Interviewer: The target is a metallophosphoesterase from Paenibacillus, possibly just one domain of it.

Target sequence: MKRTIMISDIHGCIDQLNQMLHCIKFNSIDDQLILLGDYVDRGPNSKAVVDKVIELVSMHNAIALRGNHDQRLVDLINNDSALIRSKFIEHGGIQTLQSYCDINNMNNEISDEILNQAKDTIKTFLVIT

Starting nanobody sequence: QVQLVESGGGLAKPGGSLRLSCVATGTSSRIAPGGWYRQAPGKDRELVAEITYGGTAKYADSVKGRFTISRDDAKNAVYLQMSDLKSEDTAVYYCNINLFIPNPRYLKSRAYWGQGTRVTVSS

Modelled complex:
């Protein structure tokens, strides 16, 4: 085992994550990857980042911790309230829902339909724990 | 204890079909990825097919179009439908299943391997 690699604050930036892993020549046999959280919100493709994190954990021996942005998504899915929705939106969560849901215009609101769609698609990584 | 229960192997003729099953028992944890590897006598173990948590399948070139991997999350099972079998498909097939470890603070998985299922294709 040659290296322990820690990555944080990806925020939906799947291309930057993939480029970083390529540049450091990540090798899942010799390297231990630890992902420090904040995978979602703000950036262009939170779903793709979460999918990649699940791949890294399940296939490449990574360990993924939960950050504040990830916890807000978990809270939204598990404990929904007006306050939780408001804080989630305030911290860039609309981009997260847009990456998971087939929606063109949310108007900075989270409908029950959008939330149910998100629950179905997020349930296994950030929500079920 | 987690146990992988493999079934479905045996003898087939060229052009025939077999369906391999791998079921994880003794756990409530969900399958992350699952897959099948095979090892023929005198050869290295090779990936045959794998399916991600999200349902995306990947296949070795030698089996594309003939084999189909699937999963049933309610049963914690992974299946390999093998069609148009050829003599070069003769091997011991090993199920590989990763299970998420239940932990509220981090996400991690653990790999489990089956004991192996013999598949023989002969005329």
């Amino acid at each position: 085992m040659k290296r322990t690699i820690m990555i944080s604050d990806i925020h939906g930036c799947i291309d930057q994550l993939n480029q970083m892993l390529h540049c450091i020549k990540f090798n899942s046999i010799d390297d231990q990857l630890i992902l420090l959280g904040d995978y979602v919100d703000r950036g262009p493709n939170s779903k793709a980042v979460v999918d990649k994190v699940i791949e890294l954990v399940s296939m490449h021996n990574a360990i993924a911790l939960r950050g504040n942005h990830d916890q807000r998504l978990v809270d939204l899915i598990n404990n929904d309230s007006a306050l939780i929705r408001s804080k989630f939106i305030e911290h860039g969560g609309i981009q997260t829902l847009q990456s998971y849901c087939d929606i063109n215009n949310m108007n900075n609101e989270i409908s029950d339909e959008i939330l149910n769609q998100a629950k179905d698609t997020i349930k296994t990584f950030l929500v079920i724990t | 204890q987690v146990q992988l229960v493999e079934s479905g192997g045996g003898l087939a003729k060229p052009g025939g079909s077999l369906r391999l099953s791998c079921v994880a028992t003794g756990t409530s944890s969900r399958i992350a990825p699952g897959g099948w590897y095979r090892q023929a006598p005198g050869k290295d173990r090779e990936l045959v097919a794998e399916i991600t948590y999200g349902g995306t399948a990947k296949y070795a070139d030698s089996v594309k179009g003939r084999f189909t991997i699937s999963r049933d999350d309610a049963k914690n099972a992974v299946y390999l439908q093998m069609s148009d079998l050829k003599s070069e498909d003769t091997a011991v097939y090993y199920c590989n299943i990763n299970l998420f470890i239940p932990n509220p603070r981090y996400l991690k998985s653990r790999a489990y391997w089956g004991q192996g299922t013999r598949v023989t294709v002969s005329s």

Designer: The structures and binding effects here are all computed, so they are plausible estimates rather than measurements.

Interviewer: Numbering sequentially along each chain, evaluate the nanobody mutant Y53A/Y106H: better binder, worse binder, or equivalent?

Designer: A far worse binder, by prediction. In the starting design, our reference, Y53 in CDR2 rests against the target's T124, and Y106 in CDR3 covers its I63 and L65. The mutant has no reliable placement. Alanine removes a ring and histidine is smaller and more polar than tyrosine, so either could cost hydrophobic contact.

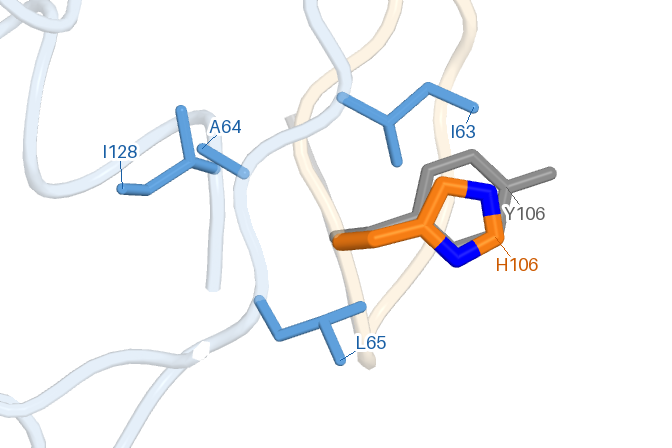
Y106H near the target's I63, A64 and L65, with the old side chain gray, the new one orange and target residues blue. In every panel, a dashed line is a polar contact in that particular model; the text follows the consensus of the predictions, so the two can differ.

Interviewer: Would Y53P/F100Y/P104D/S109V be a step backward?

Designer: Yes, predicted binding worsens greatly, and the pose becomes uncertain. Besides replacing Y53 again, this removes the S109 hydroxyl that hydrogen-bonds to the backbone of the target's V57. F100 and P104, both in CDR3, only graze the target's I54 and R66. No one mutation can be blamed.

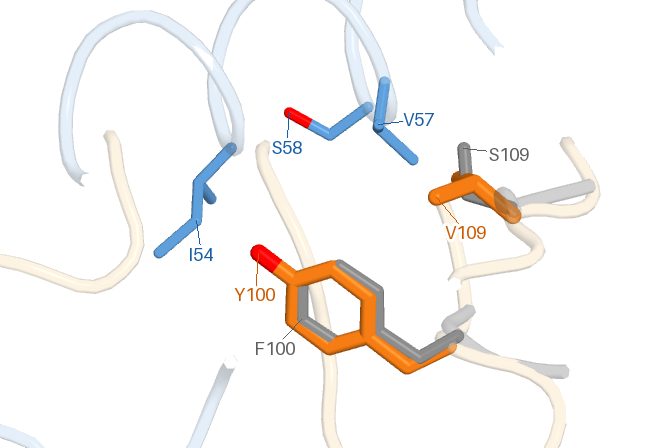
F100Y and S109V laid onto the reference pose, near the target's I54, V57 and S58.

Interviewer: Would A32R/S109A be a stronger or a weaker candidate?

Designer: Neither; it is predicted to be equivalent. In CDR1, A32 sits against the target's S58, whereas R32 finds no lasting contact. A109 trades serine's hydrogen bond for packing against the target's V57, while the binder's N98 gains a bond to the target's S58 backbone. These shifts may offset each other. The reference stays.

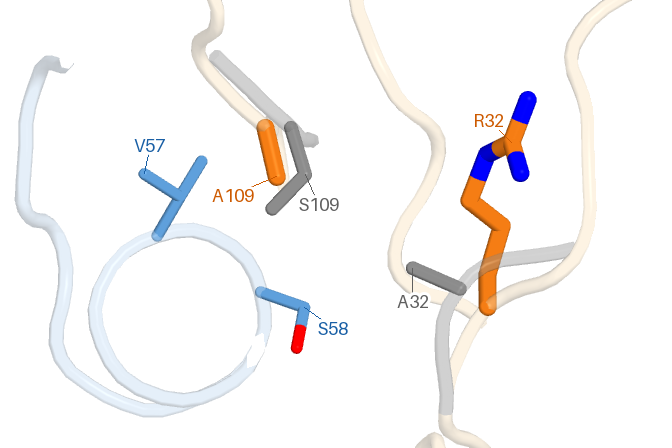
S109A and A32R with the target's V57 and S58.

Interviewer: Does Y106H/L107E leave binding intact?

Designer: No, it is expected to impair binding severely, leaving no dependable pose. In the reference, L107 in CDR3 lies against the target's V57 and forms a backbone-to-backbone hydrogen bond with A64, on a target strand. Burying glutamate's charge there would probably be costly, though Y106H may also contribute.

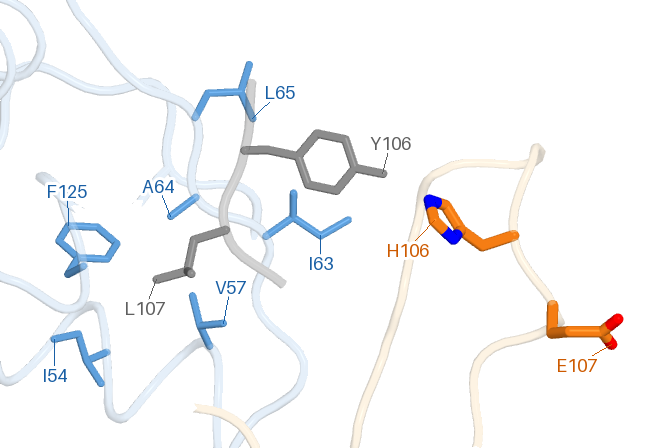
L107E and Y106H laid onto the reference pose, near the target's V57, I63, A64 and L65.

Interviewer: Quick sanity check on Y53Q/R105Y: gain, loss, or wash?

Designer: A predicted loss. Q53 gives up tyrosine's packing on the target's T124 and only brushes I54 and V127. CDR3 position 105 stays in light contact with the target's L65 and R66. The binder's E50 now meets the target's M59, but I suspect the missing ring at 53 matters more.

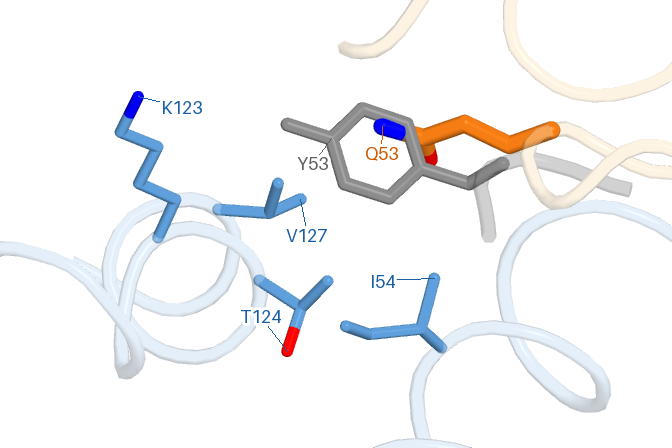
Y53Q near the target's I54, T124 and V127.

Interviewer: Evaluate N98D/L107I: better, worse, or equivalent?

Designer: Worse, in the prediction, with no trustworthy pose. N98, in CDR3, just reaches the target's S58, and aspartate there could not donate a side-chain hydrogen bond. Isoleucine keeps 107 hydrophobic but branches nearer the backbone, which may fit less well against the target's V57.

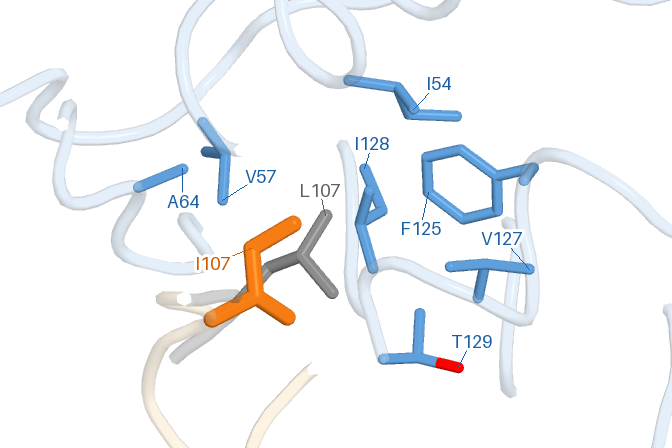
L107I near the target's I54, V57 and A64.

Interviewer: Would L107T/S109G set this binder back?

Designer: Yes, modelled binding falls sharply, and no clear placement emerges. Both original side chains engage the target's V57. Threonine offers less nonpolar surface than leucine, and glycine drops serine's hydroxyl while adding flexibility, so this stretch of CDR3 may lose its hold.

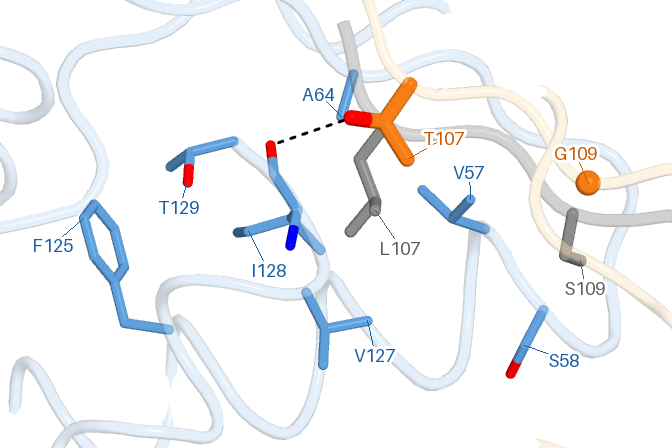
L107T and S109G near the target's V57, S58 and A64.

Interviewer: Is N98R/S109A a stronger or a weaker candidate?

Designer: Stronger, the prediction suggests. Where asparagine only skims the target's S58, R98 hydrogen-bonds to its backbone. Arginine is a long donor, well suited to reaching backbone carbonyls. A109 loses serine's bond and only grazes the target's V57, while Y53 gains a bond to the target's T124 backbone. R98 is a plausible driver, though it is not tested alone. This becomes the reference.

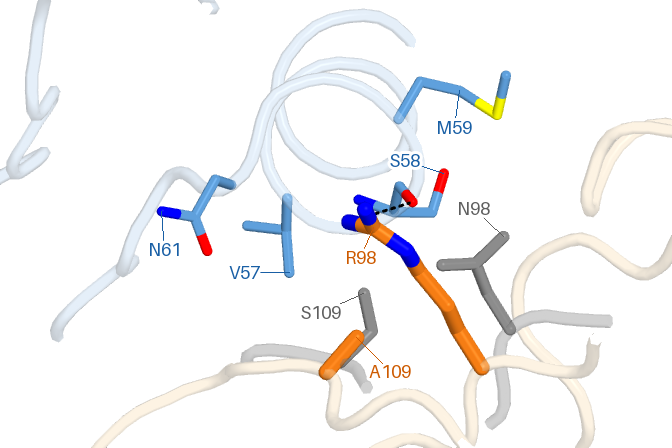
N98R and S109A near the target's V57, S58 and M59.

Interviewer: Does binding survive Y106S/L107W intact?

Designer: No, it is predicted to suffer badly. S106 keeps the target's L65 but loses I63. W107 retains V57 and the A64 backbone bond, leaves F125, and spreads over the target's Y39, A64, R66 and I128. Broader contact need not mean better fit: tryptophan may be too bulky, or unable to offset the lost tyrosine.

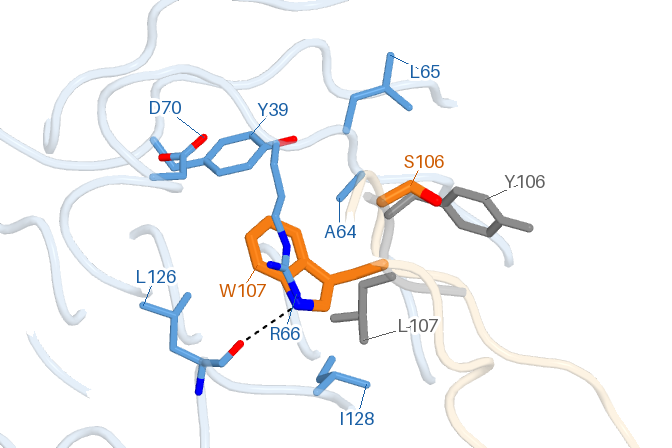
L107W and Y106S near the target's Y39, A64, L65, R66 and I128.

Interviewer: A quick check on P33F/P104L: gain, loss, or wash?

Designer: A computed wash. In CDR1, P33 rests on the target's S58 and M59, while F33 keeps only M59. L104 loses proline's faint touch on the target's R66, and Y53 loses its hydrogen bond. Both positions seem fairly tolerant, but the reference stays.

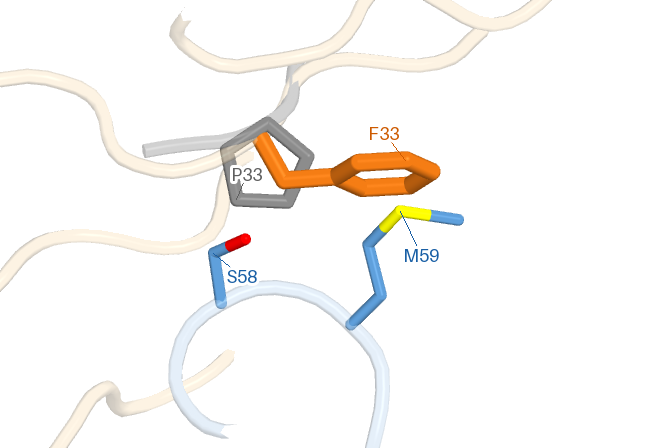
P33F beside the target's S58 and M59.

Interviewer: Evaluate P102A/R105Y: better, worse, or equivalent?

Designer: A better binder, by prediction, and the new reference. CDR3 position 102 has no stable contact before or after, and 105 keeps the backbone bond to the target's R66 that the reference already has. F100 now packs against the target's I54, while Y53 loses its T124 bond and Y106 loses I63. The contacts don't explain the gain, though removing proline may let the loop settle differently. R105Y also appears in the weaker Y53Q mutant, so its own contribution is unclear.

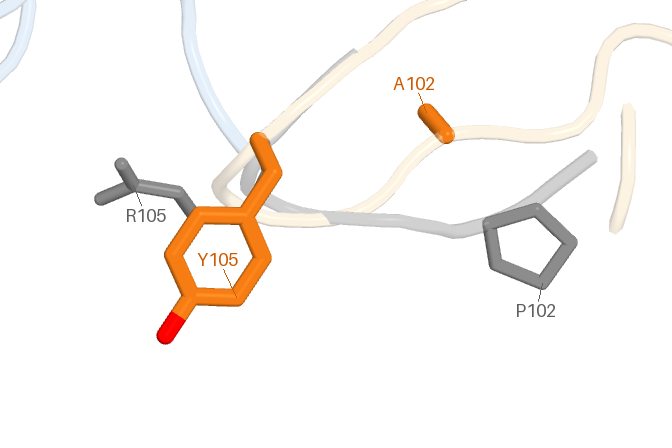
R105Y and P102A, with no target residue close enough to draw.

Interviewer: Would S29N/R110E be a step backward?

Designer: No, predicted binding more or less stands still. Neither 29 in CDR1 nor 110 in CDR3 holds a contact before or after, which may be why even a charge reversal is tolerated. F100 picks up the target's I128, but we keep the reference.

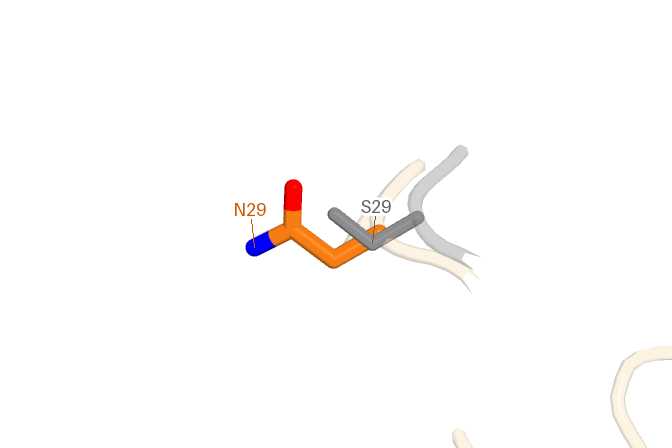
S29N, with no target residue close enough to draw.

Interviewer: Would F100Y/K108Y make a stronger or a weaker candidate?

Designer: Much weaker, it seems from the model. F100 lies against I54, V57 and S58 on a target helix; Y100 loses I54, as does the binder's Y53. In CDR3, Y108 packs on the target's I63 just as lysine does. The added hydroxyl at 100 may be unwelcome in this largely nonpolar patch, though the ring at 108 could share the blame.

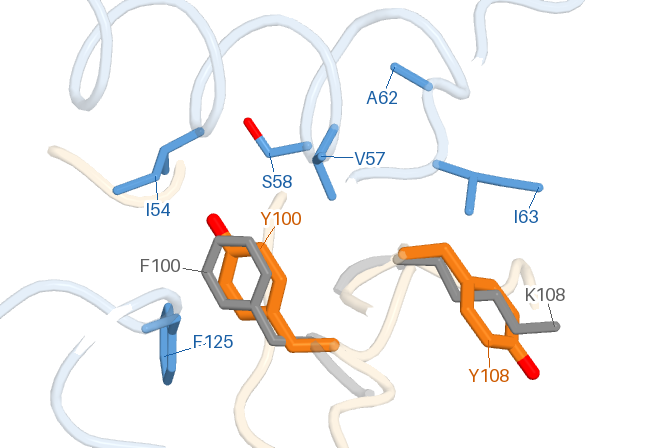
F100Y and K108Y near the target's I54, V57, S58 and I63.

Interviewer: Does P33Y/P104R/K108R/A111N leave binding intact?

Designer: Yes, and it is predicted to improve it, so all four mutations enter the reference. Y33 keeps the target's M59 but leaves S58. R104 grazes the target's R66 and Q71, losing proline's brush with I128. R108 preserves the I63 packing, plausibly through its long aliphatic stem. CDR3 position 111 stays out of steady contact, and F100 loses the target's I54. Nothing here clearly explains the gain, and that lost contact is evidently not decisive alone.

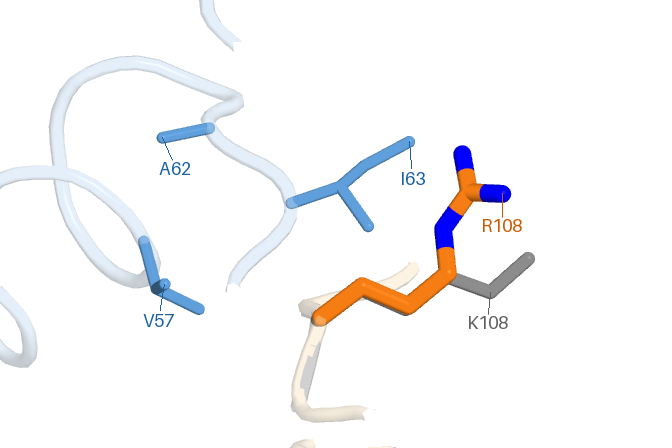
K108R near the target's V57, A62 and I63.

Interviewer: What about R98S/Y105W/L107Y/A109I: gain, loss, or wash?

Designer: A large predicted loss, with no settled pose. R98 by now bonds to the backbone of the target's S58 and M59, which serine is probably too short to reach. Larger side chains also replace Y105, whose backbone pairs with the target's R66, and L107 and A109, both beside its V57. Lost bonding and crowding are both plausible.

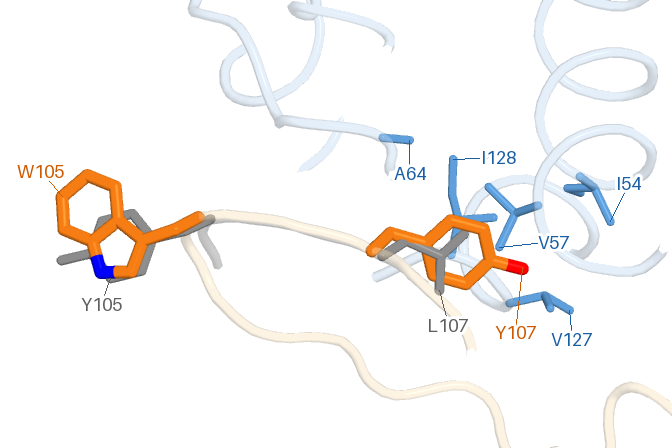
L107Y and Y105W, with the target's I54, V57, A64 and I128 drawn.

Interviewer: Evaluate A102Y/A109Y: better, worse, or equivalent?

Designer: Far worse, by prediction. In the current reference, A102 nestles against the target's I128 and T129; Y102 keeps only T129. A109 lightly touches the target's V57 and S58, whereas Y109 presses on both and on N61. The rings may hold CDR3 away from its preferred seat.

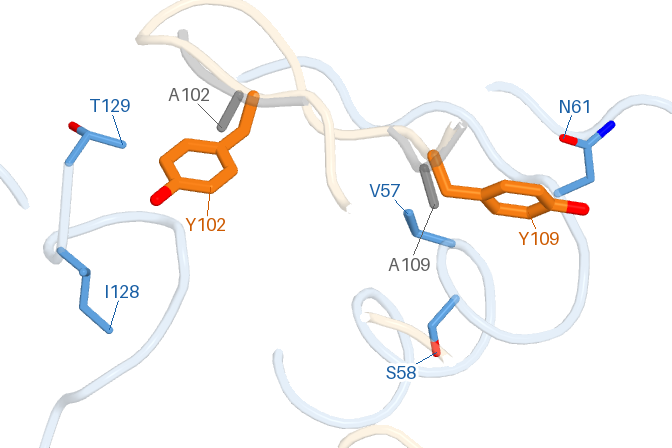
A109Y and A102Y near the target's V57, S58, N61, I128 and T129.

Interviewer: Would L107I/R108W be a step backward?

Designer: Yes, expected binding worsens. I107 keeps the target's I128 and the A64 backbone bond, but shifts its packing from V57 to A64. W108 only skims the target's V57, A62 and I63, losing arginine's firmer hold on I63, and A102 loses I128. Y53 and F100 reach the target's V127, and Y106 regains I63, apparently without compensating.

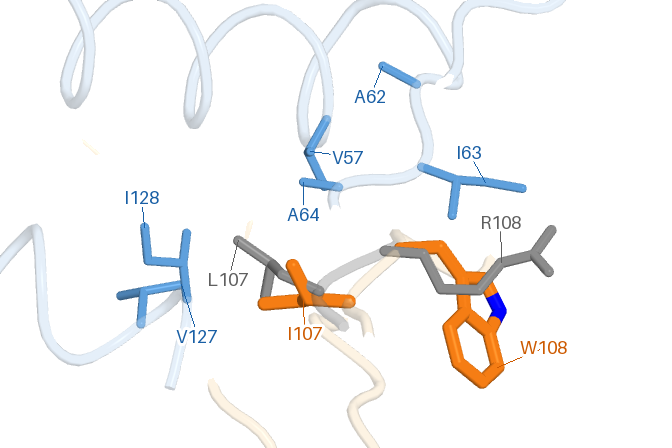
L107I and R108W near the target's V57, I63, A64 and I128.

Interviewer: Would A57L/R104P be a stronger or a weaker candidate?

Designer: Neither; it comes out equivalent in the prediction. The binder's position 57, in CDR2, has no lasting contact with either side chain. Restoring P104 swaps arginine's light contacts with the target's R66 and Q71 for a backbone hydrogen bond to R66. This suggests R104 is dispensable, but the reference stays.

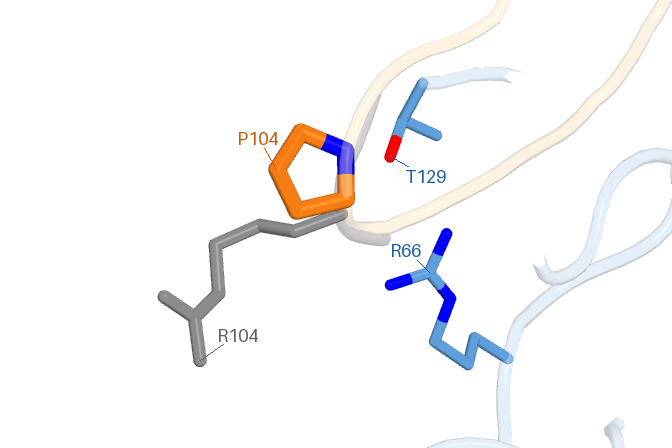
R104P near the target's R66 and T129.

Interviewer: Which design is best overall?

Designer: The one carrying P33Y/N98R/P102A/P104R/R105Y/K108R/S109A/A111N. It is predicted to bind far better than the start, with a confidently modelled interface.

Final sequence: QVQLVESGGGLAKPGGSLRLSCVATGTSSRIAYGGWYRQAPGKDRELVAEITYGGTAKYADSVKGRFTISRDDAKNAVYLQMSDLKSEDTAVYYCNIRLFIANRYYLRARNYWGQGTRVTVSS

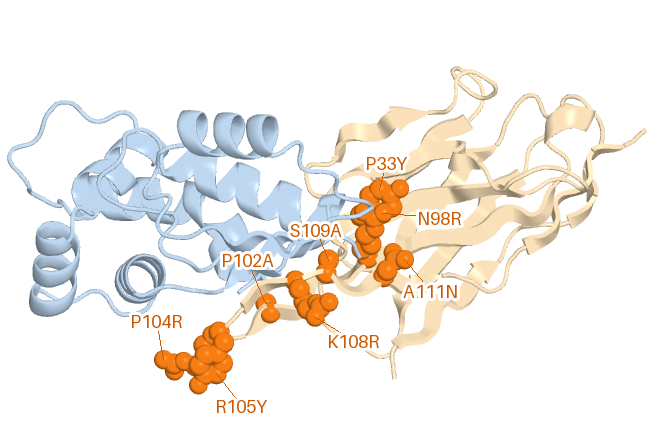
The whole final complex, with the target pale blue, the binder pale orange and side chains that differ from the start as orange spheres.

Interviewer: So what does this target want from a binder?

Designer: The predictions favor a CDR3 that pairs its backbone with the target's A64 and R66, through binder positions 107 and 105, and lays hydrophobic side chains alongside. L107 meets the target's V57 and I128, F100 its V57, S58 and I128, and Y106 its L65, while lysine or arginine at 108 covers I63. They also favor a long hydrogen-bond donor, R98, for the target's S58 and M59 backbone. From the other loops, Y53 spans the target's I54, T124 and I128, A32 meets S58, and T52 and Y33 meet M59.

The predictions favor small side chains at 102 and 109, with alanine at both in the best design. They argue against replacing Y53, Y106 or L107, against tyrosine at 100, against large rings at 102 or 108, and against glycine or anything bulkier than serine at 109. Because the mutations always come in groups, these are inferences about each position. Binder positions 29, 57, 104 and 110 appear to leave more freedom.